The target is an addiction module antitoxin from Alphaproteobacteria: MNVNFTPQARDDLAAIRDWIAQDDERAAEKVVARVVQTAMMFGQFPLLGRAGVVEGTREFSVVGLPYLIVYRIESDIEVDVLTIIHTRRMYPAE

The starting binder is a nanobody, numbered sequentially along its chain: EVQLVESGGGVVQPGGSLRLSCAASGFELVFNYMSWVRQAPGKGPEWVSRINGYSGETYYADSVKGRFTISRDNSKNTLYLQMNSLRPEDTALYYCARWSGNSGRMLSSSQGTLVTVSS

In silico complex, binder last:
Amino acid sequence: MNVNFTPQARDDLAAIRDWIAQDDERAAEKVVARVVQTAMMFGQFPLLGRAGVVEGTREFSVVGLPYLIVYRIESDIEVDVLTIIHTRRMYPAE
Amino acid sequence: EVQLVESGGGVVQPGGSLRLSCAASGFELVFNYMSWVRQAPGKGPEWVSRINGYSGETYYADSVKGRFTISRDNSKNTLYLQMNSLRPEDTALYYCARWSGNSGRMLSSSQGTLVTVSS
């Protein structure tokens, strides 16, 4: 199946990259690559994730990283990555 | 295009209640962190409440705990703030904001609705 990243999912990846790159650009590239690589597995194994909070979605925790990938099987040929959520909450900035 | 449109502000007596609404378009509230922020006259912005749209987990500033409730309706793509036991110090411009959970940055905000608590 083709794996498509929605506009929100693309924005989430950019936010992850920019946040980490403030301290370490190479680490940012590795984390983003790992998240993308994990999401690409849904093209071959669309049932890897468990049922998501949102009806009709699935979710998969990226091993060793604090990220949850939320995706949906749109058709027999397409999986959409809807968002990437940080599993540790961001405290309000003061 | 992303829009946040708030409503429900007004004048209320001390001890009264108001319910603020924030209708979102251009993004799905369920996939975002949302917040209410207030700014009293002559003061800087103050966080009031935050909700994780996906999990539904909520957070409150100490000054409003037990009096204010943040909630959302994902089917209407709308955020709410129920404000009870209002005090004069709650007088402020209230606005809703969308935050990135991945960077902690404000991505968009509404223009704000004035809440005035006076006798």

All structures and outcomes here come from computation, not from laboratory measurement.

What happens if the binder changes valine 30 to aspartate and tyrosine 54 to serine? Val30 rests against the target's Val54. Tyr54 covers the target's Val53, Leu68, Val70 and Ile85, and hydrogen bonds to Glu59 and the Val53 backbone.

Prediction: The mutant is expected to bind far worse, and the starting design remains the incumbent, the best so far. No reliable binding arrangement emerges. Putting a charge and a small polar residue against a greasy patch is a plausible cause.

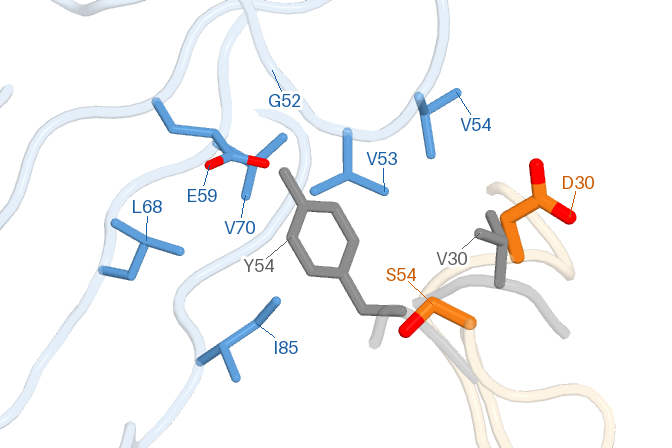
Tyrosine 54 to serine and valine 30 to aspartate near the target's Val53, Val54 and Glu59, with old side chains gray, new ones orange and target residues blue. Throughout, dashed lines are the polar contacts of just the one model drawn; the discussion ignores those that don't recur across predictions.

How about phenylalanine 31 to histidine, tyrosine 59 to tryptophan and serine 103 to glycine? Phe31 nestles against the target's Val54, Leu82 and Thr83 while its backbone bonds to Gln8. Tyr59 has no lasting contact, and Ser103 meets the target's Ala15.

Prediction: These mutations are expected to hurt badly, leaving the binder's position uncertain. Histidine may be too polar for Phe31's surroundings, though the other mutations could share the blame.

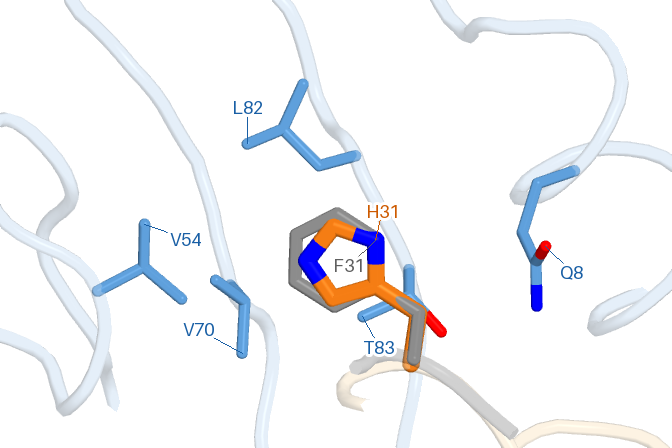
Phenylalanine 31 to histidine, with the target's Gln8, Val54, Leu82 and Thr83.

What about tyrosine 54 to alanine with tyrosine 59 to aspartate? Of the two rings, only Tyr54 steadily engages the target, spanning its hydrophobic patch and reaching Glu59.

Prediction: This pair is predicted to bind worse. Ala54 retains only the target's Ile85, and Asp59 grazes its Met90. The binder shifts, pulling Phe31 off the target's Gln8 and Leu82. Alanine's side chain cannot bond to Glu59, which may help explain the slip.

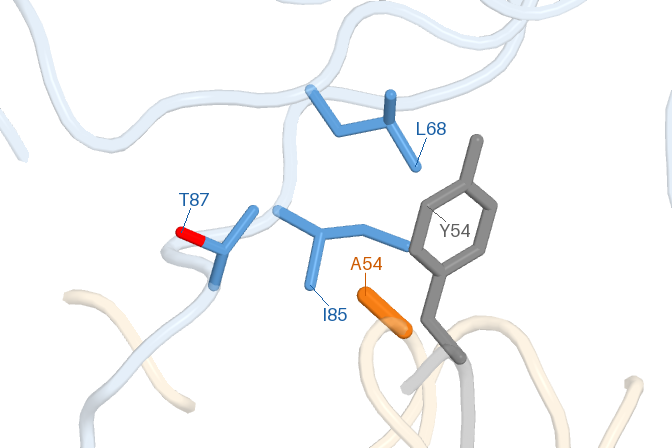
Tyrosine 54 to alanine near the target's Leu68, Ile85 and Thr87, with the old binder overlaid on the new pose.

What does phenylalanine 31 to glutamate do alone? The ring being replaced lies against the target's Val54, Leu82 and Thr83.

Prediction: The mutant is predicted to bind much worse and cannot be placed with confidence. Burying a carboxylate among largely nonpolar side chains probably costs its hydration and offers little in return.

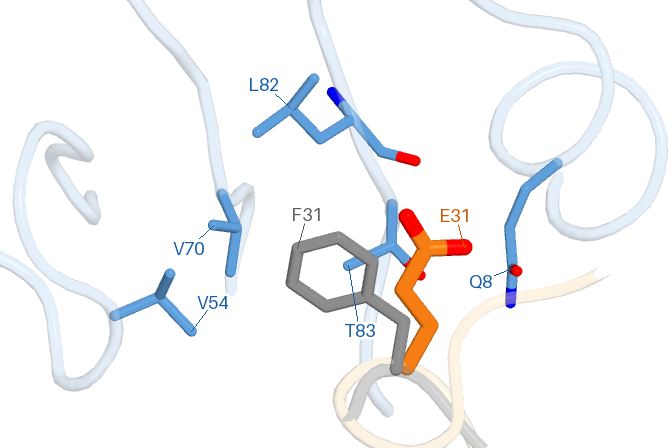
Phenylalanine 31 to glutamate, overlaid on the earlier pose beside the target's Val54, Leu82 and Thr83.

What comes of changing asparagine 52 to arginine? The binder's Asn52 has no regular partner on the target.

Prediction: This mutation is expected to help, and the mutant becomes the incumbent. Arg52 hydrogen bonds to the backbone of the target's Arg89, apparently because the longer side chain crosses a gap that asparagine cannot.

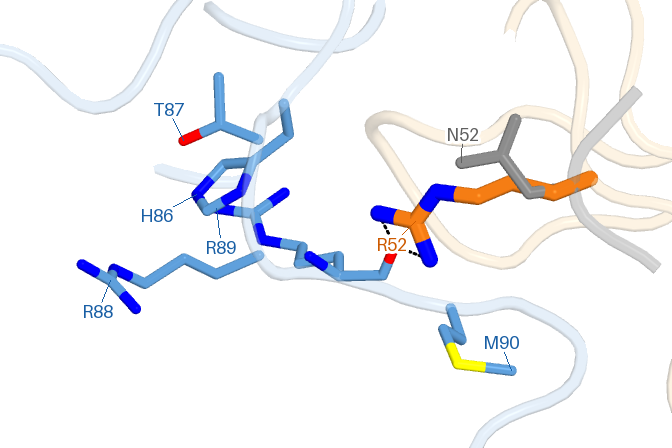
Asparagine 52 to arginine, with target residues His86 through Met90.

What if phenylalanine 31 to asparagine joins asparagine 32 to leucine and tyrosine 33 to leucine? Phe31 occupies its hydrophobic site, Asn32 bonds to the target's Gln8, and Tyr33 leans on the target's Tyr91.

Prediction: Binding is predicted to be far worse, with no dependable complex to inspect. Three neighboring contact residues change at once, so their effects cannot be separated.

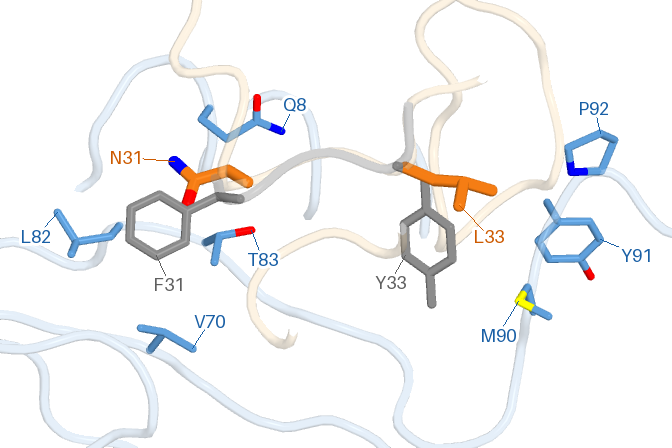
Phenylalanine 31 to asparagine and tyrosine 33 to leucine, with the target's Gln8, Leu82 and Tyr91.

How do arginine 50 to tryptophan and glycine 101 to alanine fare? Arg50 lies against the target's Tyr91, while Gly101 skims its His86, Arg89 and Tyr91.

Prediction: Together they are expected to hurt. Trp50 still meets the target's Tyr91, and Ala101 brushes its Arg89 and Tyr91. Such similar contacts do not explain the decline.

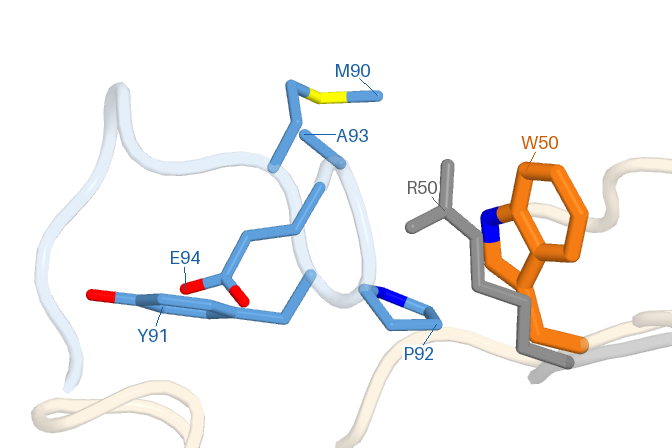
Arginine 50 to tryptophan, with target residues Met90 through Glu94.

What about tyrosine 54 to asparagine with glycine 101 to asparagine? Tyr54 spreads over the target's Val53, Val54, Leu68, Val70 and Ile85 and bonds to Glu59. Gly101 makes only glancing contacts.

Prediction: The mutant is predicted to bind better, and both mutations carry forward. Asn54 gives up most of the ring's contacts but keeps the target's Ile85 and the Glu59 bond. Asn101 bonds to the target's Thr83 and also meets Ile85, while the binder's Tyr33 gains a bond to the target's Tyr91 backbone. The added hydrogen bonds may outweigh the lost packing.

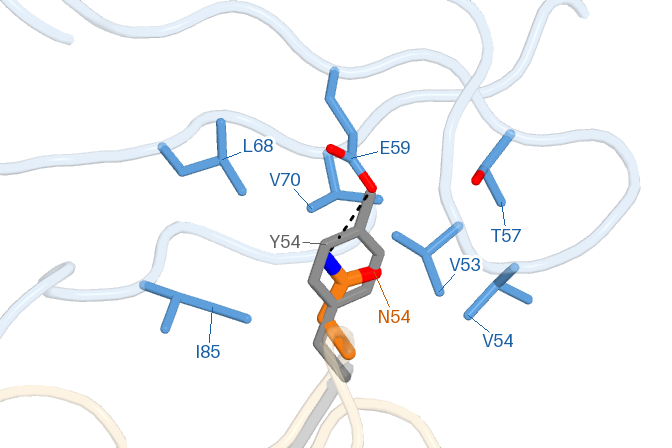
Tyrosine 54 to asparagine, with the target's Val53, Glu59, Val70 and Ile85.

What follows from glycine 53 to serine? The binder's Gly53 only just reaches the target's Ile85.

Prediction: Binding is expected to stay about the same, so the incumbent stands. Ser53 is equally peripheral. The binder's Arg52 and Asn101 gain bonds to the target's backbone while its Val30 and Phe31 lose some packing, perhaps an even trade.

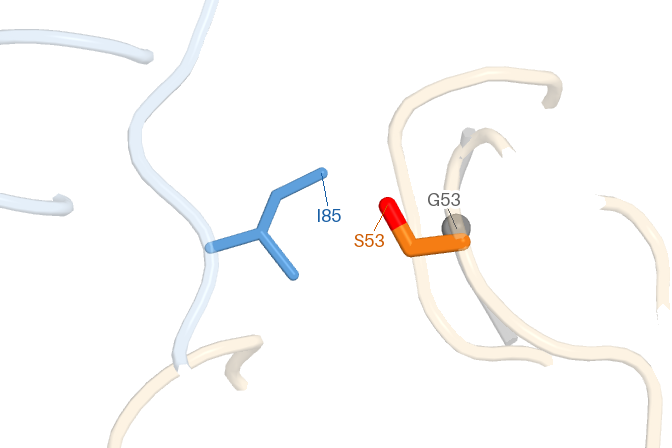
Glycine 53 to serine beside the target's Ile85.

And arginine 98 to leucine? The binder's Arg98 lightly brushes the target's Gln8.

Prediction: Little change in binding is predicted, and the mutation is set aside. Leu98 has no persistent contact, suggesting that this position contributes little to the interface.

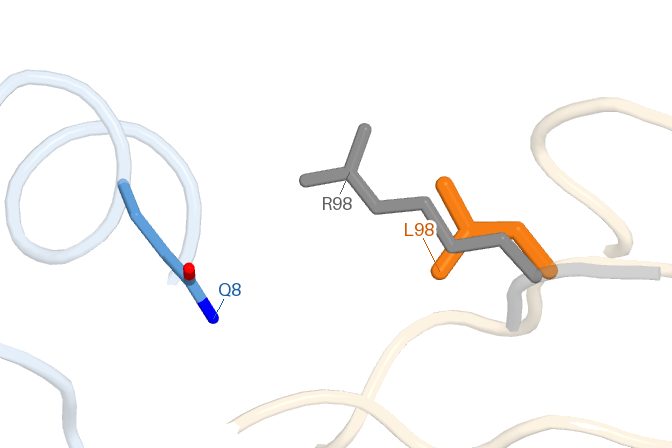
Arginine 98 to leucine near the target's Gln8.

What happens with leucine 29 to isoleucine, arginine 52 to asparagine and asparagine 54 to tyrosine? Leu29 has no steady partner. Arg52 now bonds to the target's backbone at His86 and Arg89, and Asn54 engages its Glu59 and Ile85.

Prediction: This combination is predicted to bind far worse. Neither Ile29 nor Asn52 holds the target. Tyr54 recovers much of its old patch, but Phe31 loses the target's Val54 and Thr57, and Tyr33 loses its Met90. Removing Arg52 probably contributes, given its earlier benefit alone.

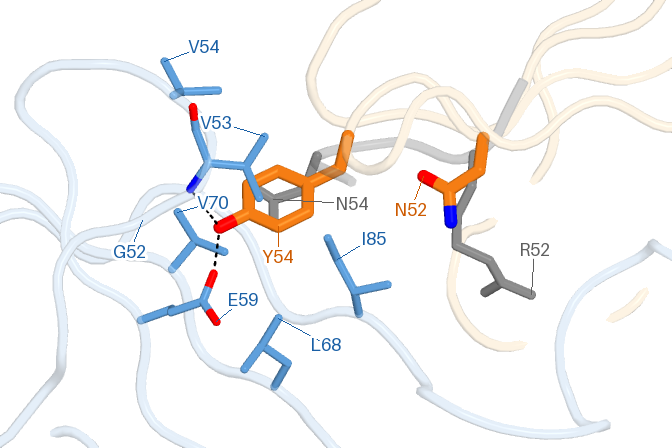
Asparagine 54 to tyrosine and arginine 52 to asparagine, with the target's Val53, Glu59 and Ile85.

How does asparagine 101 to leucine play out? Asn101 hydrogen bonds to the target's Thr83 and rests on its Ile85.

Prediction: The swap is expected to hurt greatly. Leu101 leaves both partners for the target's Tyr91. Since leucine is roughly asparagine's size, the missing polar amide is the likely problem.

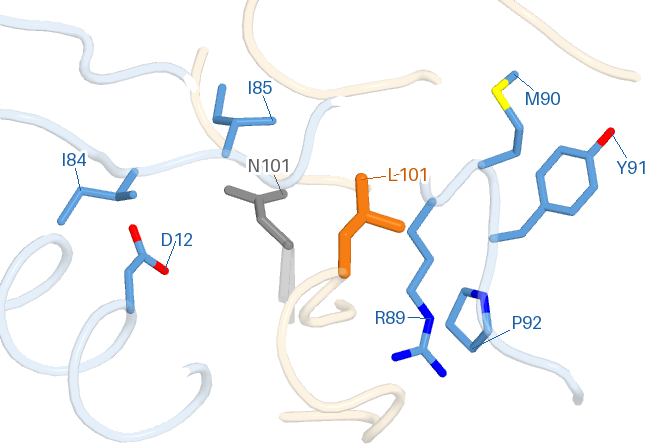
Asparagine 101 to leucine, with the target's Ile85, Arg89 and Tyr91.

What about phenylalanine 31 to leucine with arginine 50 to methionine? Phe31 touches the target's Val54, Thr57, Leu82 and Thr83. Arg50 now lies along the target's Tyr91 and Pro92, bonds to their backbones and forms a salt bridge with Glu94.

Prediction: The mutant is predicted to bind worse. Leu31 keeps its backbone bond to the target's Gln8 but loses Val54 and Thr57, and Met50 retains only packing against the target's Tyr91. A new salt bridge from the binder's Glu28 to the target's Arg72 seems insufficient to compensate.

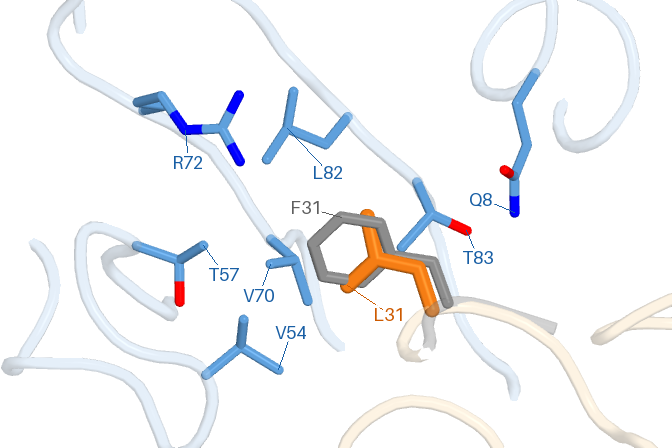
Phenylalanine 31 to leucine, with the target's Val54, Thr57, Leu82 and Thr83.

What do valine 30 to tyrosine and serine 55 to isoleucine do? Val30 sits against the target's Val54, and Ser55 grazes its Val53.

Prediction: Much worse binding is expected. Tyr30 reaches both target valines, while Ile55 finds no stable contact. The binder's Arg52 gains contacts, but Phe31 trades the target's Thr57 and its Gln8 bond for Val70. The added bulk may nudge Phe31 out of place.

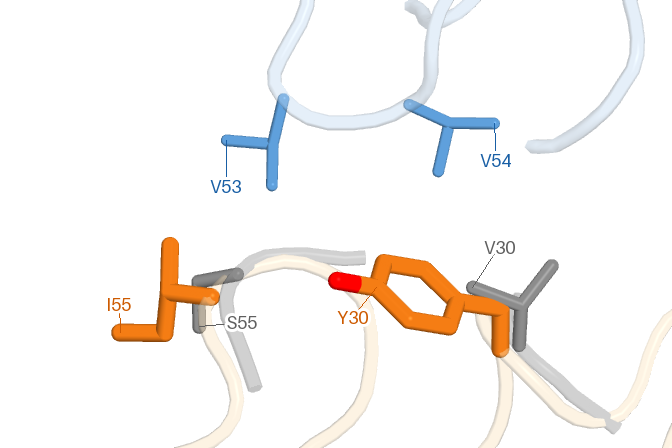
Valine 30 to tyrosine and serine 55 to isoleucine, with the target's Val53 and Val54.

How about valine 30 to isoleucine, serine 100 to tyrosine and serine 103 to valine? On the target, these positions respectively touch Val54, skim Ala15 and lean on Trp19.

Prediction: The trio is expected to hurt. Ile30 keeps its partner, Tyr100 meets the target's Asp11 and Ala15, and Val103 meets its Ala15 and Trp19. The binder's Asn101 gains a backbone bond, but Phe31 loses the target's Thr83 and Asn102 loses bonds to its His86 and Arg89. Extra packing on the helix may compromise the fit elsewhere.

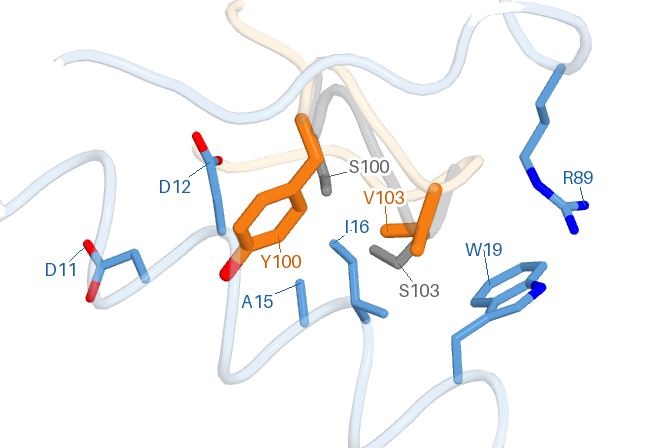
Serine 103 to valine and serine 100 to tyrosine, with the target's Asp11, Ala15 and Trp19.

What does phenylalanine 31 to asparagine do by itself? Phe31 sits among the target's Val54, Thr57, Leu82 and Thr83, its backbone bonded to Gln8.

Prediction: This mutant is predicted to bind far worse, and no trustworthy placement results. A small amide is probably a poor substitute for a broad hydrophobic ring.

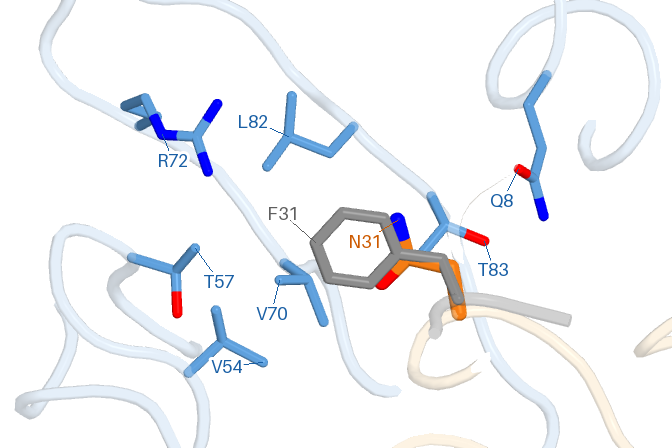
Phenylalanine 31 to asparagine, with the target's Gln8, Val54, Thr57 and Leu82.

What comes of glycine 104 to glutamine? The binder's Gly104 makes faint contact with the target's Tyr91.

Prediction: The mutation is expected to be roughly neutral and is not kept. Gln104 reaches the target's Trp19 and Pro92, but the binder's Tyr33 loses its bond to the target's Tyr91 backbone, possibly canceling the gain.

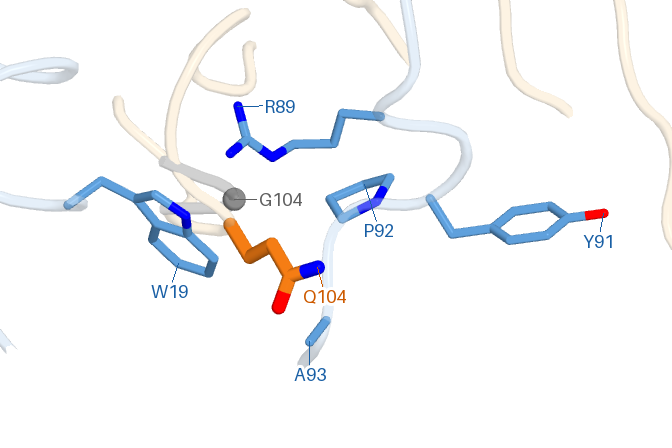
Glycine 104 to glutamine, with the target's Trp19, Tyr91 and Pro92.

What if tyrosine 33 to phenylalanine accompanies arginine 50 to aspartate and serine 103 to tyrosine? Tyr33 and Arg50 pack against and hydrogen bond to the target's tail, where Arg50 also pairs with Glu94. Ser103 touches the target's Trp19.

Prediction: The result is predicted to bind worse. Tyr103 makes broad contact with the target, including a bond to Tyr67. Phe33 moves to the target's Pro92, and Asp50 pairs with its Arg89. These gains apparently cannot replace the original bonds to the tail.

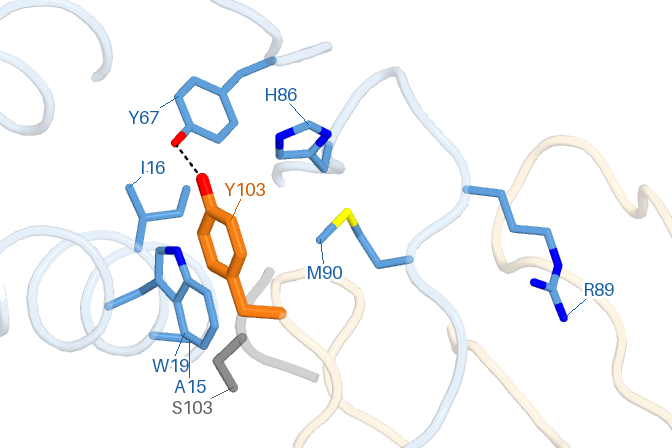
Serine 103 to tyrosine, with the target's Ile16, Trp19, Tyr67 and His86.

How do glycine 53 to serine, glutamate 57 to aspartate and asparagine 102 to proline fare? Gly53 grazes the target's Ile85, and Glu57 has no steady partner. Asn102 touches the target's Ala15 and Ile16 and bonds to its Ile84, His86 and Arg89.

Prediction: The mutant is predicted to bind better and becomes the incumbent. Ser53 and Asp57 add no contacts. Pro102 gives up asparagine's bonds and settles against the target's Asp12, Ile16 and Tyr67, while Asn101's backbone gains bonds to the target's His86 and Tyr91. Some packing is lost at binder positions 30, 31 and 50. Proline may stiffen the loop in a useful shape, although it is never tested alone.

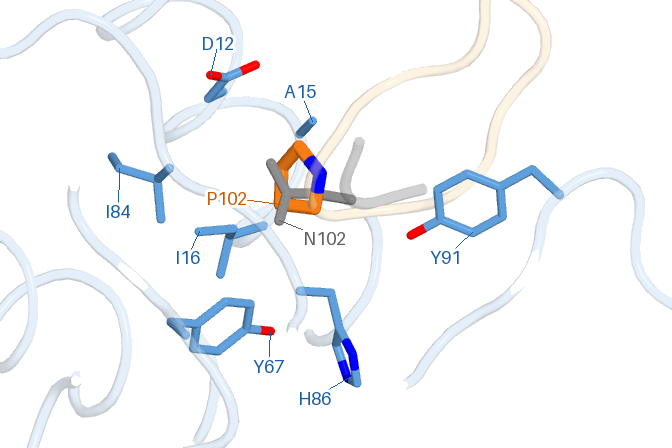
Asparagine 102 to proline, with the target's Asp12, Ile16 and Tyr67.

That mutant is the best overall, with a confidently modeled interface, and is predicted to bind far better than the starting design. Its new residues are Arg52, Ser53, Asn54, Asp57, Asn101 and Pro102.

Its sequence is: EVQLVESGGGVVQPGGSLRLSCAASGFELVFNYMSWVRQAPGKGPEWVSRIRSNSGDTYYADSVKGRFTISRDNSKNTLYLQMNSLRPEDTALYYCARWSNPSGRMLSSSQGTLVTVSS

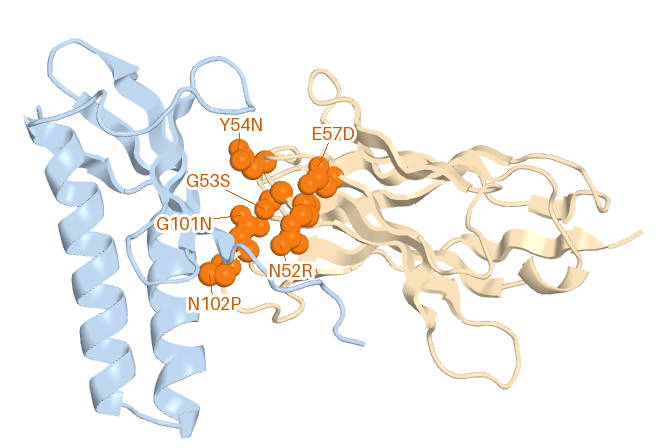
The final complex, with the target pale blue, the binder pale orange and side chains that differ from the start as orange spheres.

Against this target, the predictions favor a large hydrophobic ring at binder position 31, facing the target's Val54, Thr57 and Leu82. Around it they favor well-placed polar groups: a long arginine at 52 to reach the target's Arg89 backbone, a hydrogen-bonding side chain at 54 for its Glu59, and asparagine at 101 for its Thr83. They also support keeping the binder's Tyr33 and Arg50 on the target's tail and Pro102 against its helix, although that evidence, like the evidence for Asn54, comes from combined mutations.

The clearest things to avoid are a charged or small polar residue at binder position 31 and leucine at 101. Combinations that add bulk at 30, 100 or 103 are also expected to hurt, even when they create contacts. Touching more of this target seems to matter less than keeping Phe31 seated and the surrounding hydrogen bonds aligned.